Designing a minibinder for the ribonuclease P protein component

The target is the ribonuclease P protein component from Candidatus Komeilibacteria.

Target sequence: MLPRDHRLRGDQQFKKLARYGRSFFGSAVHLKMVQSGQQQTRFAFVVSTKISKRAVVRNTIRRRMREIIRKELPQLKSGFDVLLIARPKAATLEYWELQGQIVELLNKARLFSS

Starting binder sequence: DDEDEPPAIDVSIEFEGKTYLARAYIFKADPAAGSYAAIIDPIDSFDDLSEEERRRVMGPAAIRAVAEYSQ

Predicted complex (target, then binder):
Amino acid sequence: MLPRDHRLRGDQQFKKLARYGRSFFGSAVHLKMVQSGQQQTRFAFVVSTKISKRAVVRNTIRRRMREIIRKELPQLKSGFDVLLIARPKAATLEYWELQGQIVELLNKARLFSS
Amino acid sequence: DDEDEPPAIDVSIEFEGKTYLARAYIFKADPAAGSYAAIIDPIDSFDDLSEEERRRVMGPAAIRAVAEYSQ
Repeated sequence: MLPRDHRLRGDQQFKKLARYGRSFFGSAVHLKMVQSGQQQTRFAFVVSTKISKRAVVRNTIRRRMREIIRKELPQLKSGFDVLLIARPKAATLEYWELQGQIVELLNKARLFSS
Repeated sequence: DDEDEPPAIDVSIEFEGKTYLARAYIFKADPAAGSYAAIIDPIDSFDDLSEEERRRVMGPAAIRAVAEYSQ
């Protein structure tokens, strides 16, 4: 589970992300990000019923995405709001495949500190 | 712990005679005013569009999706 300081919440934050955010697309995940002016980078995760009508499947995908981000947090830049949207292929990937896609998107978005 | 996911609706985007399917995720933008915003995720590949072209089509698609959702 992500620390509370890294959880993206707030209607104004999603408005800013929708209006000004940049998108990076992978086959299983869509990453959208915007500079926030806050100290900590914050994350939200979307797994729609369009991906699966089964809550167990959606909760598994969401939990995996959170864990992948939690493990990468020490290596990420501060000051961003980030949305990760699962795409249908995410339901068919193994954990390490999903991890590889998210890490690639973080790199394309230049969210790694190094 | 299950949280409510944003509503999602499918929208069609037309550009230069070609139709692209996309999914619009709906977020509250201003709860006091009852306004919404949408974030577009492609269903079809948009790779034949430039980044600028994608931005030009996705903005209006987001507006249409909000209008449809609010109906």

Every structure and every change in binding described here comes from a computer model, and none has been measured.

Would the binder bind better or worse after changing tyrosine 25 to leucine, alanine 29 to valine and proline 42 to glycine?

Prediction: Far worse. On the binder's second strand, Tyr25 rests against the target's Val46, Ser48 and Ile85, whereas leucine reaches only Ile85. Val29 keeps alanine's contact with the target's Lys15. On the third strand, Gly42 loses proline's backbone hydrogen bond to the target's Arg87 and most of its packing against Phe25. Losing both rings probably hurts, though their effects cannot be separated.

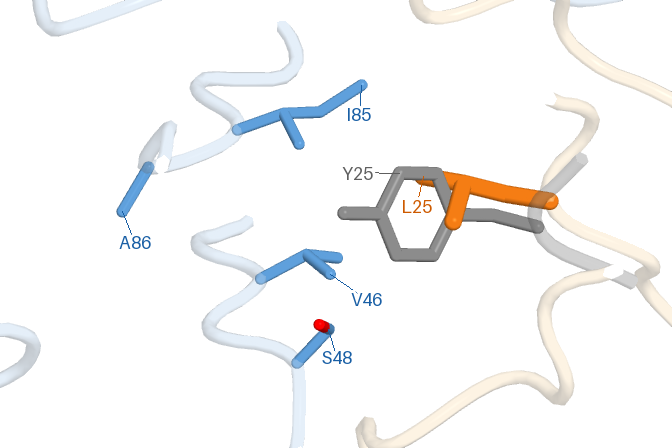
Tyrosine 25 to leucine near the target's Val46, Ser48 and Ile85, with the old side chain gray, the new one orange and target residues blue. The close-ups each come from a single predicted structure, whose polar contacts are dashed; the text follows the consensus of the predictions, so the two can differ.

Might you tell me whether changing phenylalanine 27 to glycine and alanine 38 to valine makes this a weaker binder?

Prediction: Not weaker, just about equivalent. Phe27, on the second strand, packs against the target's Phe14 and Leu83, while glycine only grazes Phe14. Position 38 skims the target's Ala18 either way. The binder's Pro6 and Ala37 now meet Phe14, which may make up for the missing ring. The starting design remains the parent sequence, the best so far, on which each mutant is built.

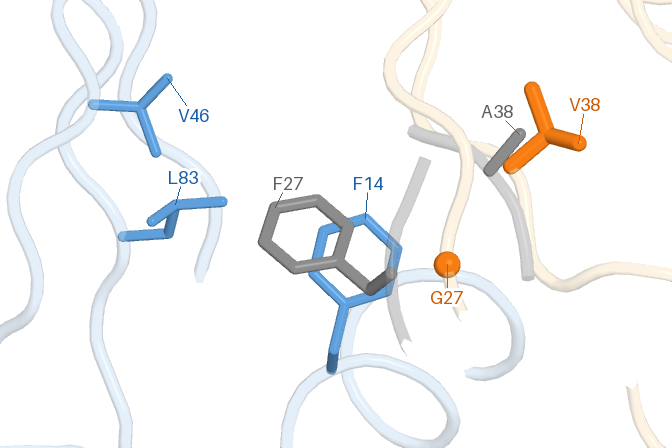
Phenylalanine 27 to glycine and alanine 38 to valine, with the target's Phe14, Val46 and Leu83.

Is phenylalanine 27 to isoleucine a gain-of-affinity substitution?

Prediction: No, it reduces affinity. Isoleucine still meets the target's Phe14 but misses Leu83, and the binder's Glu5 loses its hydrogen bond to the backbone of the target's Val47. Since the glycine mutant also lacks the Leu83 contact, that loss is an incomplete explanation. Perhaps a branched side chain fits awkwardly here.

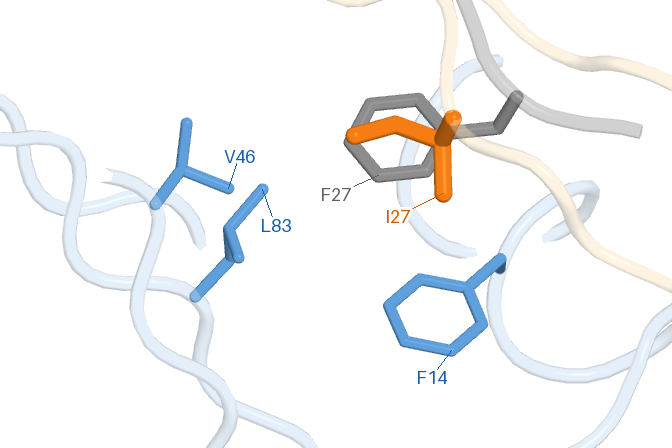
Phenylalanine 27 to isoleucine, with the target's Phe14, Val46 and Leu83.

Does the mutant with proline 31 to arginine and isoleucine 39 to glutamate hold the target more tightly?

Prediction: Seemingly not; its grip loosens greatly, and no reliable complex emerges. In the parent sequence, Pro31 sits in a loop against the target's Asp11, and third-strand Ile39 nestles among the target's Leu17, Ala18 and Lys32. Burying a charge in that largely nonpolar patch could be costly, but either substitution might contribute.

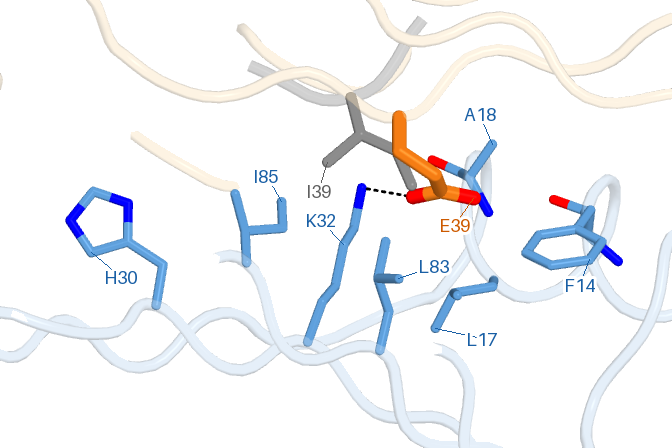
Isoleucine 39 to glutamate, with target residues including Leu17, Ala18 and Lys32.

Would binding be better or worse after glutamate 3 to serine, glutamate 5 to aspartate and arginine 23 to asparagine?

Prediction: Neither, it should be similar. Position 3 makes no lasting contact before or after. In the same N-terminal loop, the shorter Asp5 lets go of the target's Val47 but keeps the salt bridge to Arg62. Asn23 lies against the target's Lys50 as arginine did, and the binder's Asp10 now pairs with that lysine. Retaining the negative charge at position 5 may be enough.

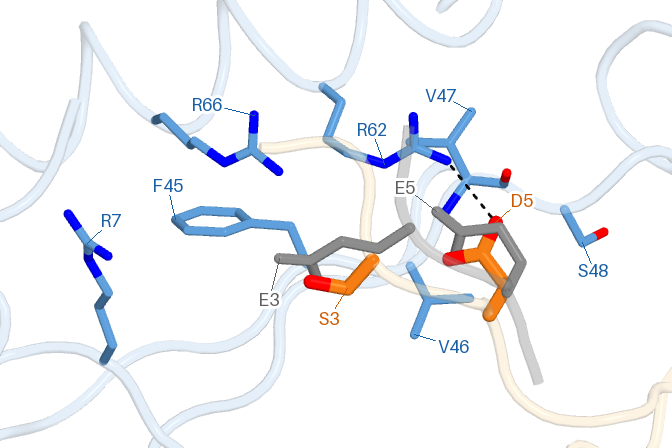
Glutamate 5 to aspartate and glutamate 3 to serine, with target residues including Val47 and Arg62.

I wonder, do glutamate 5 to tryptophan, phenylalanine 27 to valine and isoleucine 40 to threonine weaken the binder?

Prediction: Yes, considerably, and its placement on the target becomes uncertain. Tryptophan cannot form Glu5's salt bridge with the target's Arg62, and valine puts another branched side chain where Phe27 meets the target's Phe14. Ile40 only brushes the target's His30 in the parent sequence, so the first two substitutions are the likelier causes.

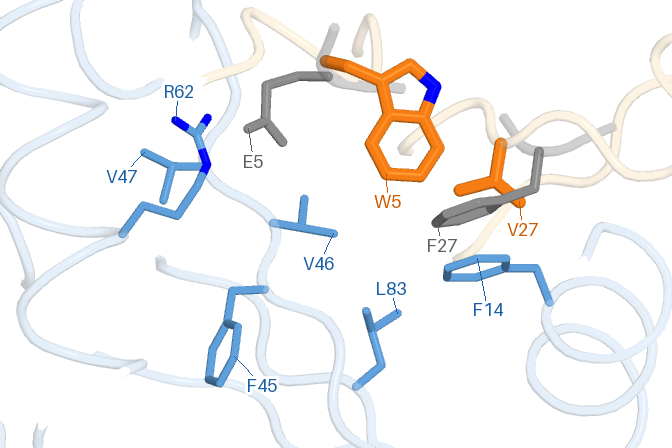
Glutamate 5 to tryptophan and phenylalanine 27 to valine, with target residues including Phe14, Val47 and Arg62.

Do aspartate 2 to proline, alanine 38 to leucine and isoleucine 39 to methionine bring a gain in affinity?

Prediction: No, affinity falls sharply, with no dependable bound arrangement. The binder's Asp2 and Ala38 lie at the fringe of the interface, while Ile39 is well packed. Methionine is hydrophobic too, but its flexible chain may fit the target's Leu17 and Ala18 poorly. Crowding by Leu38 is another possibility.

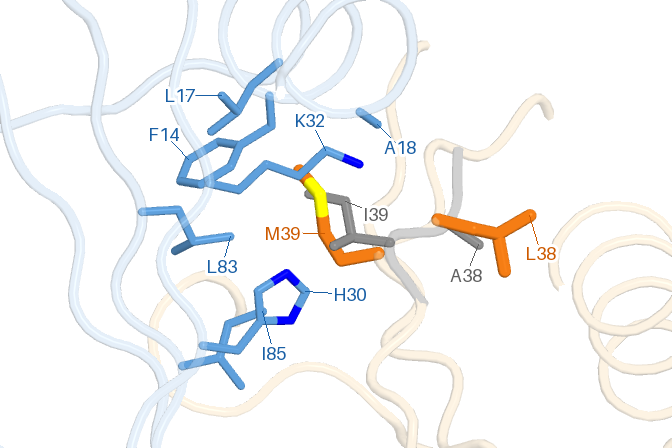
Isoleucine 39 to methionine and alanine 38 to leucine, with target residues including Leu17, Ala18 and Lys32.

With aspartate 10 to tyrosine, phenylalanine 27 to valine and alanine 29 to isoleucine, does the binder hold on more tightly?

Prediction: Apparently not; its hold is much looser, and the model cannot settle on a complex. Tyrosine removes a first-strand charge near the target's Lys50, isoleucine adds bulk against the target's Lys15, and valine again replaces the ring facing Phe14. Both Val27 mutants fare badly, which casts suspicion on valine without isolating it.

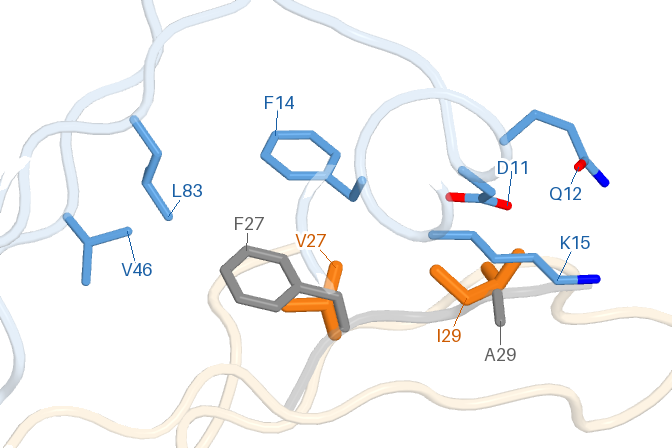
Alanine 29 to isoleucine and phenylalanine 27 to valine, laid onto the parent's pose near the target's Phe14 and Lys15.

Is binding better or worse with phenylalanine 27 to leucine and alanine 29 to glutamate?

Prediction: Much worse, apparently. Glu29 keeps the contact with the target's Lys15 and adds a salt bridge to Arg19. Leu27, like isoleucine, touches the target's Phe14 but not Leu83, and the binder's Glu5 again loses its hydrogen bond to the target's Val47. The contacts do not explain so large a drop, but an added salt bridge clearly guarantees nothing.

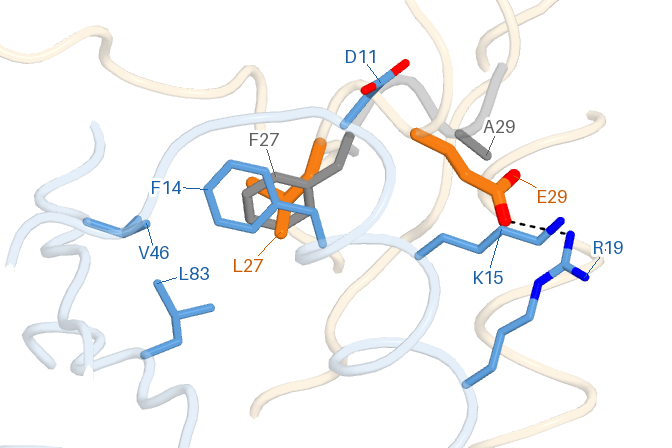
Alanine 29 to glutamate and phenylalanine 27 to leucine, with target residues including Phe14, Lys15 and Arg19.

Could you tell me whether isoleucine 39 to glutamine makes the binder weaker?

Prediction: Yes, far weaker, with no trustworthy placement on the target. This time the substitution stands alone. Isoleucine packs against the target's Leu17, Ala18 and Lys32, where a polar amide would probably shed water for little return. Together with the glutamate and methionine mutants, this suggests that the site favors isoleucine's compact, nonpolar shape.

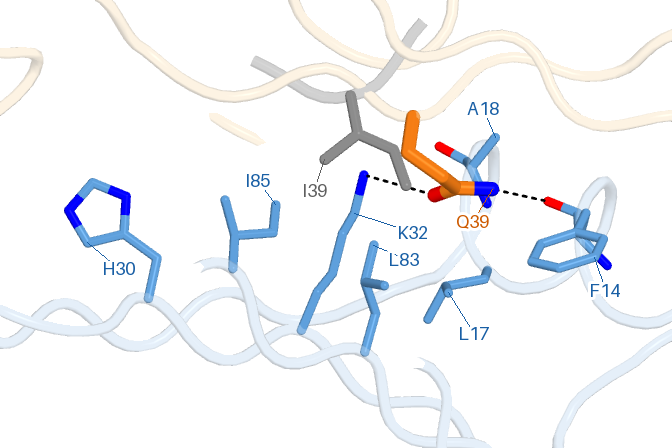
Isoleucine 39 to glutamine, with target residues including Leu17, Ala18 and Lys32.

Does alanine 8 to arginine raise affinity?

Prediction: No, it lowers it. Ala8, on the first strand, lies against the target's Lys50. Arginine adds a hydrogen bond to the target's Thr49 but brings a positive charge close to that lysine. The binder's Glu5 also shifts toward the target's Ser48 and Thr49, abandoning Arg62. Repulsion and the lost salt bridge plausibly outweigh the new hydrogen bonds.

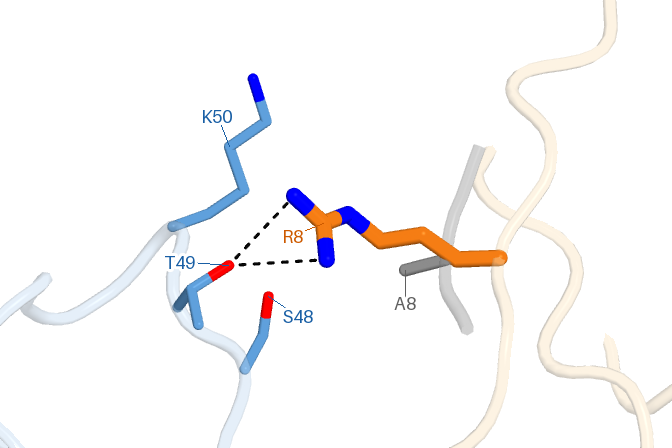
Alanine 8 to arginine, with the target's Ser48, Thr49 and Lys50.

Does the proline 31 to arginine mutant grip the target more tightly?

Prediction: Seemingly yes. Proline simply rests against the target's Asp11. Arginine keeps that contact and adds a salt bridge and a hydrogen bond involving the backbone, so matching the aspartate's charge probably helps. This also points to Glu39 as the trouble in the earlier double mutant. The Arg31 mutant becomes the parent sequence.

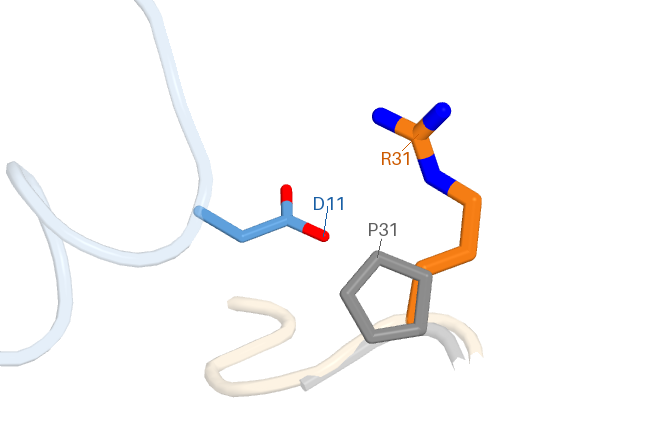
Proline 31 to arginine, beside the target's Asp11.

Would the binder do better or worse after arginine 31 to serine and glutamate 68 to arginine?

Prediction: Worse. Serine is short and uncharged, and hardly reaches the target's Asp11, so the salt bridge and hydrogen bond disappear. Position 68, on the binder's helix, has no persistent target contact in either form. The loss at position 31 is the likelier cause, and Arg31 stays.

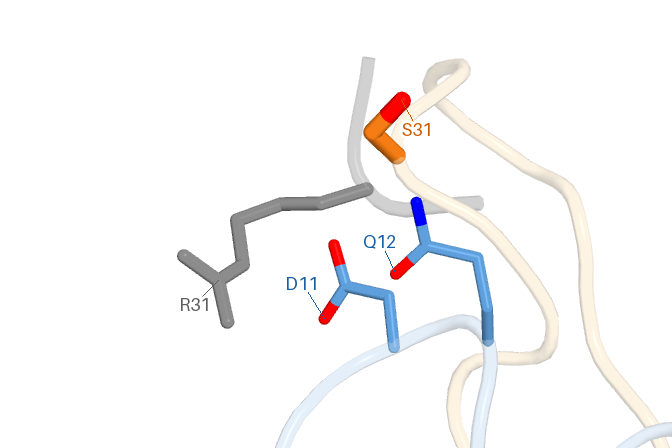
Arginine 31 to serine, with the old binder laid onto the new pose near the target's Asp11 and Gln12.

I am curious whether alanine 8 to glutamate weakens binding.

Prediction: It does not; binding is roughly equivalent. Glutamate trades alanine's contact with the target's Lys50 for hydrogen bonds to Ser48 and Thr49. Meanwhile the binder's Glu5 leaves the target's Val47, and its Phe27 leaves Leu83. Gains and losses seem to cancel, and the parent sequence keeps Ala8.

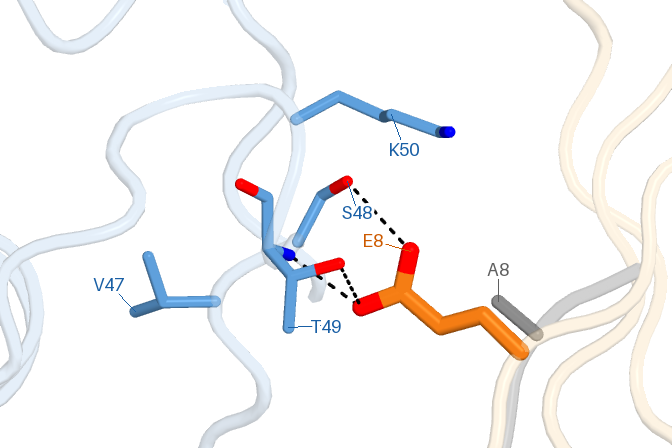
Alanine 8 to glutamate, with the target's Val47, Ser48, Thr49 and Lys50.

Are glutamate 5 to lysine and tyrosine 25 to glutamate, together, a gain in affinity?

Prediction: No, affinity drops steeply, and no convincing complex forms. Lysine reverses the charge that pairs with the target's Arg62. Glutamate replaces the ring that covers the target's Val46 and Ile85 with a charge ill suited to that surface. Either could account for the result.

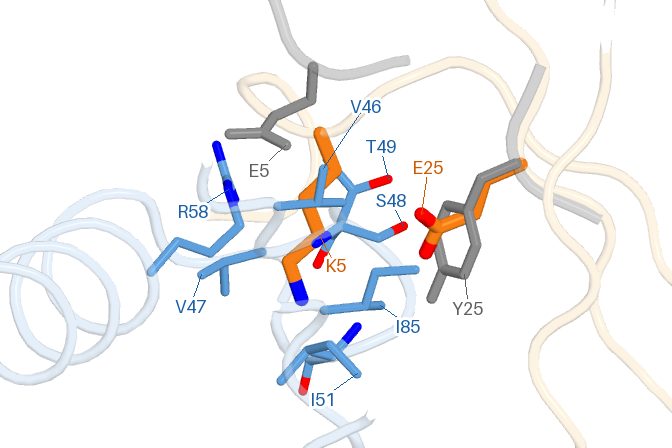
Glutamate 5 to lysine and tyrosine 25 to glutamate, laid onto the parent's pose near target residues including Val46, Val47 and Ile85.

Is the hold tighter with glutamate 3 to threonine, alanine 37 to valine and arginine 54 to glutamine?

Prediction: Yes, it seems so. On the third strand, Ala37 only skirts the target's Ala18, whereas valine packs against both Lys15 and Ala18. Position 3 exchanges a salt bridge with the target's Arg9 for contact with Phe14, and Gln54, on the helix, just brushes the target's Phe25. The binder's Asp4 also takes over from Glu5 in bonding to the backbone of the target's Val47. Fuller packing may help, though the credit cannot be divided. All three substitutions enter the parent sequence.

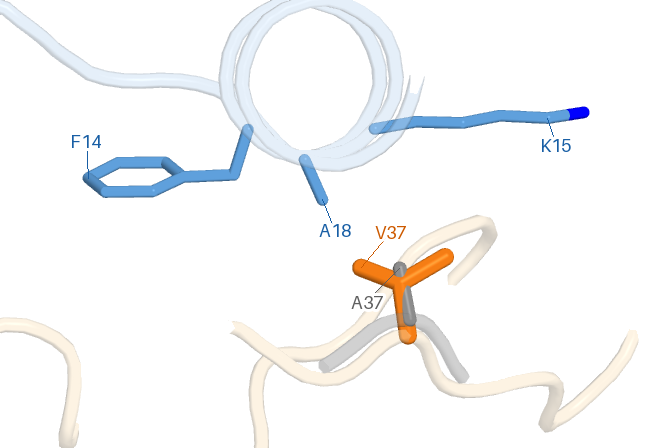
Alanine 37 to valine, with the target's Phe14, Lys15 and Ala18.

Should binding be better or worse after alanine 22 to leucine and lysine 28 to proline?

Prediction: Better. Both positions lie on the second strand, and their own contacts do not explain the gain: position 22 stays clear of the target, and position 28 remains marginal to the target's Asp11. Elsewhere, the binder's Ile39 now reaches the target's Leu83, and the binder's Phe46 meets the target's Phe25. The substitutions may subtly adjust how the binder sits. Both are carried forward.

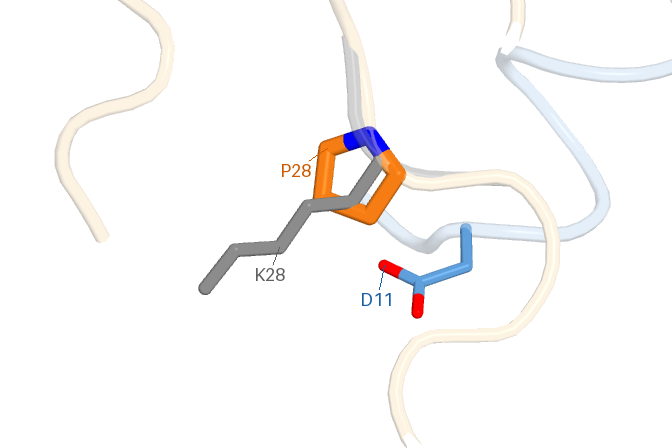
Lysine 28 to proline, beside the target's Asp11.

Might you tell me whether alanine 8 to glutamate and alanine 38 to tryptophan leave the binder weaker?

Prediction: Yes, much weaker. Glu8 again hydrogen bonds to the target's Ser48 and Thr49, while Trp38, for all its size, scarcely meets the target's Ala18. The binder's Asp4 loses its backbone bond to the target's Val47, and its Phe46 leaves the target's Phe25. Glu8 was neutral in an earlier parent sequence, so tryptophan is the stronger suspect, although the background has changed too.

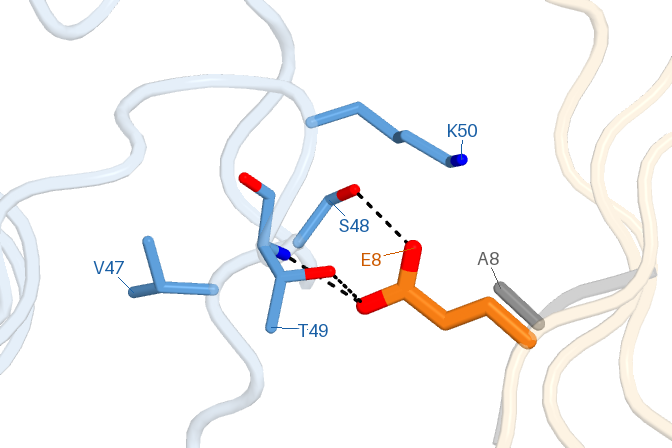
Alanine 8 to glutamate, with the target's Val47, Ser48, Thr49 and Lys50.

The best design overall therefore carries Thr3, Leu22, Pro28, Arg31, Val37 and Gln54. It is predicted to bind far better than the starting design, with a confidently modelled interface.

Final binder sequence: DDTDEPPAIDVSIEFEGKTYLLRAYIFPADRAAGSYVAIIDPIDSFDDLSEEEQRRVMGPAAIRAVAEYSQ

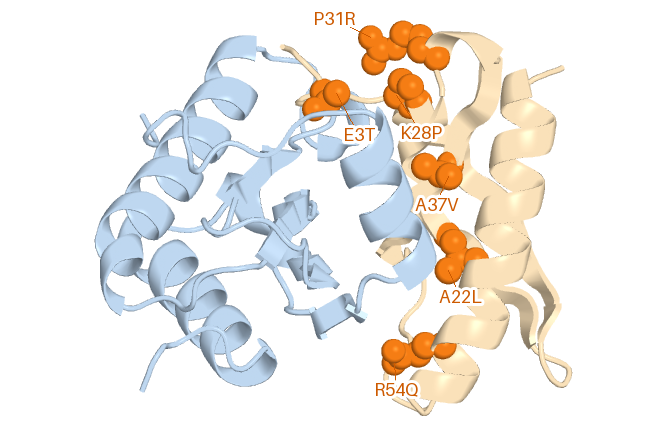
The final complex, with the target pale blue, the binder pale orange and side chains that differ from the start as orange spheres.

What, then, does this target want? The predictions favor nonpolar packing from the binder's strands: isoleucine at 39 against the target's Leu17, Ala18, Lys32 and Leu83, tyrosine at 25 over Val46, Ser48 and Ile85, and probably valine at 37 against Lys15 and Ala18. Phenylalanine at 27, facing the target's Phe14, does better than branched replacements, although a glycine mutant holds its own. The binder's Pro42 and Phe46 cover the target's Phe25.

Around this core, the predictions favor complementary charges. Arginine at 31 pairs with the target's Asp11, the binder's Asp4 and Glu5 face the target's Arg58, Arg62 and Arg66, and its Asp41 and Glu51 pair with the target's Arg87 and Arg22. They argue against a polar residue at 39 or a positive charge at 8 beside the target's Lys50. Less certainly, since these changes come only in combination, they also discourage losing the acid at 5 or the ring at 25, enlarging Ala29, or putting anything bigger than valine at 38.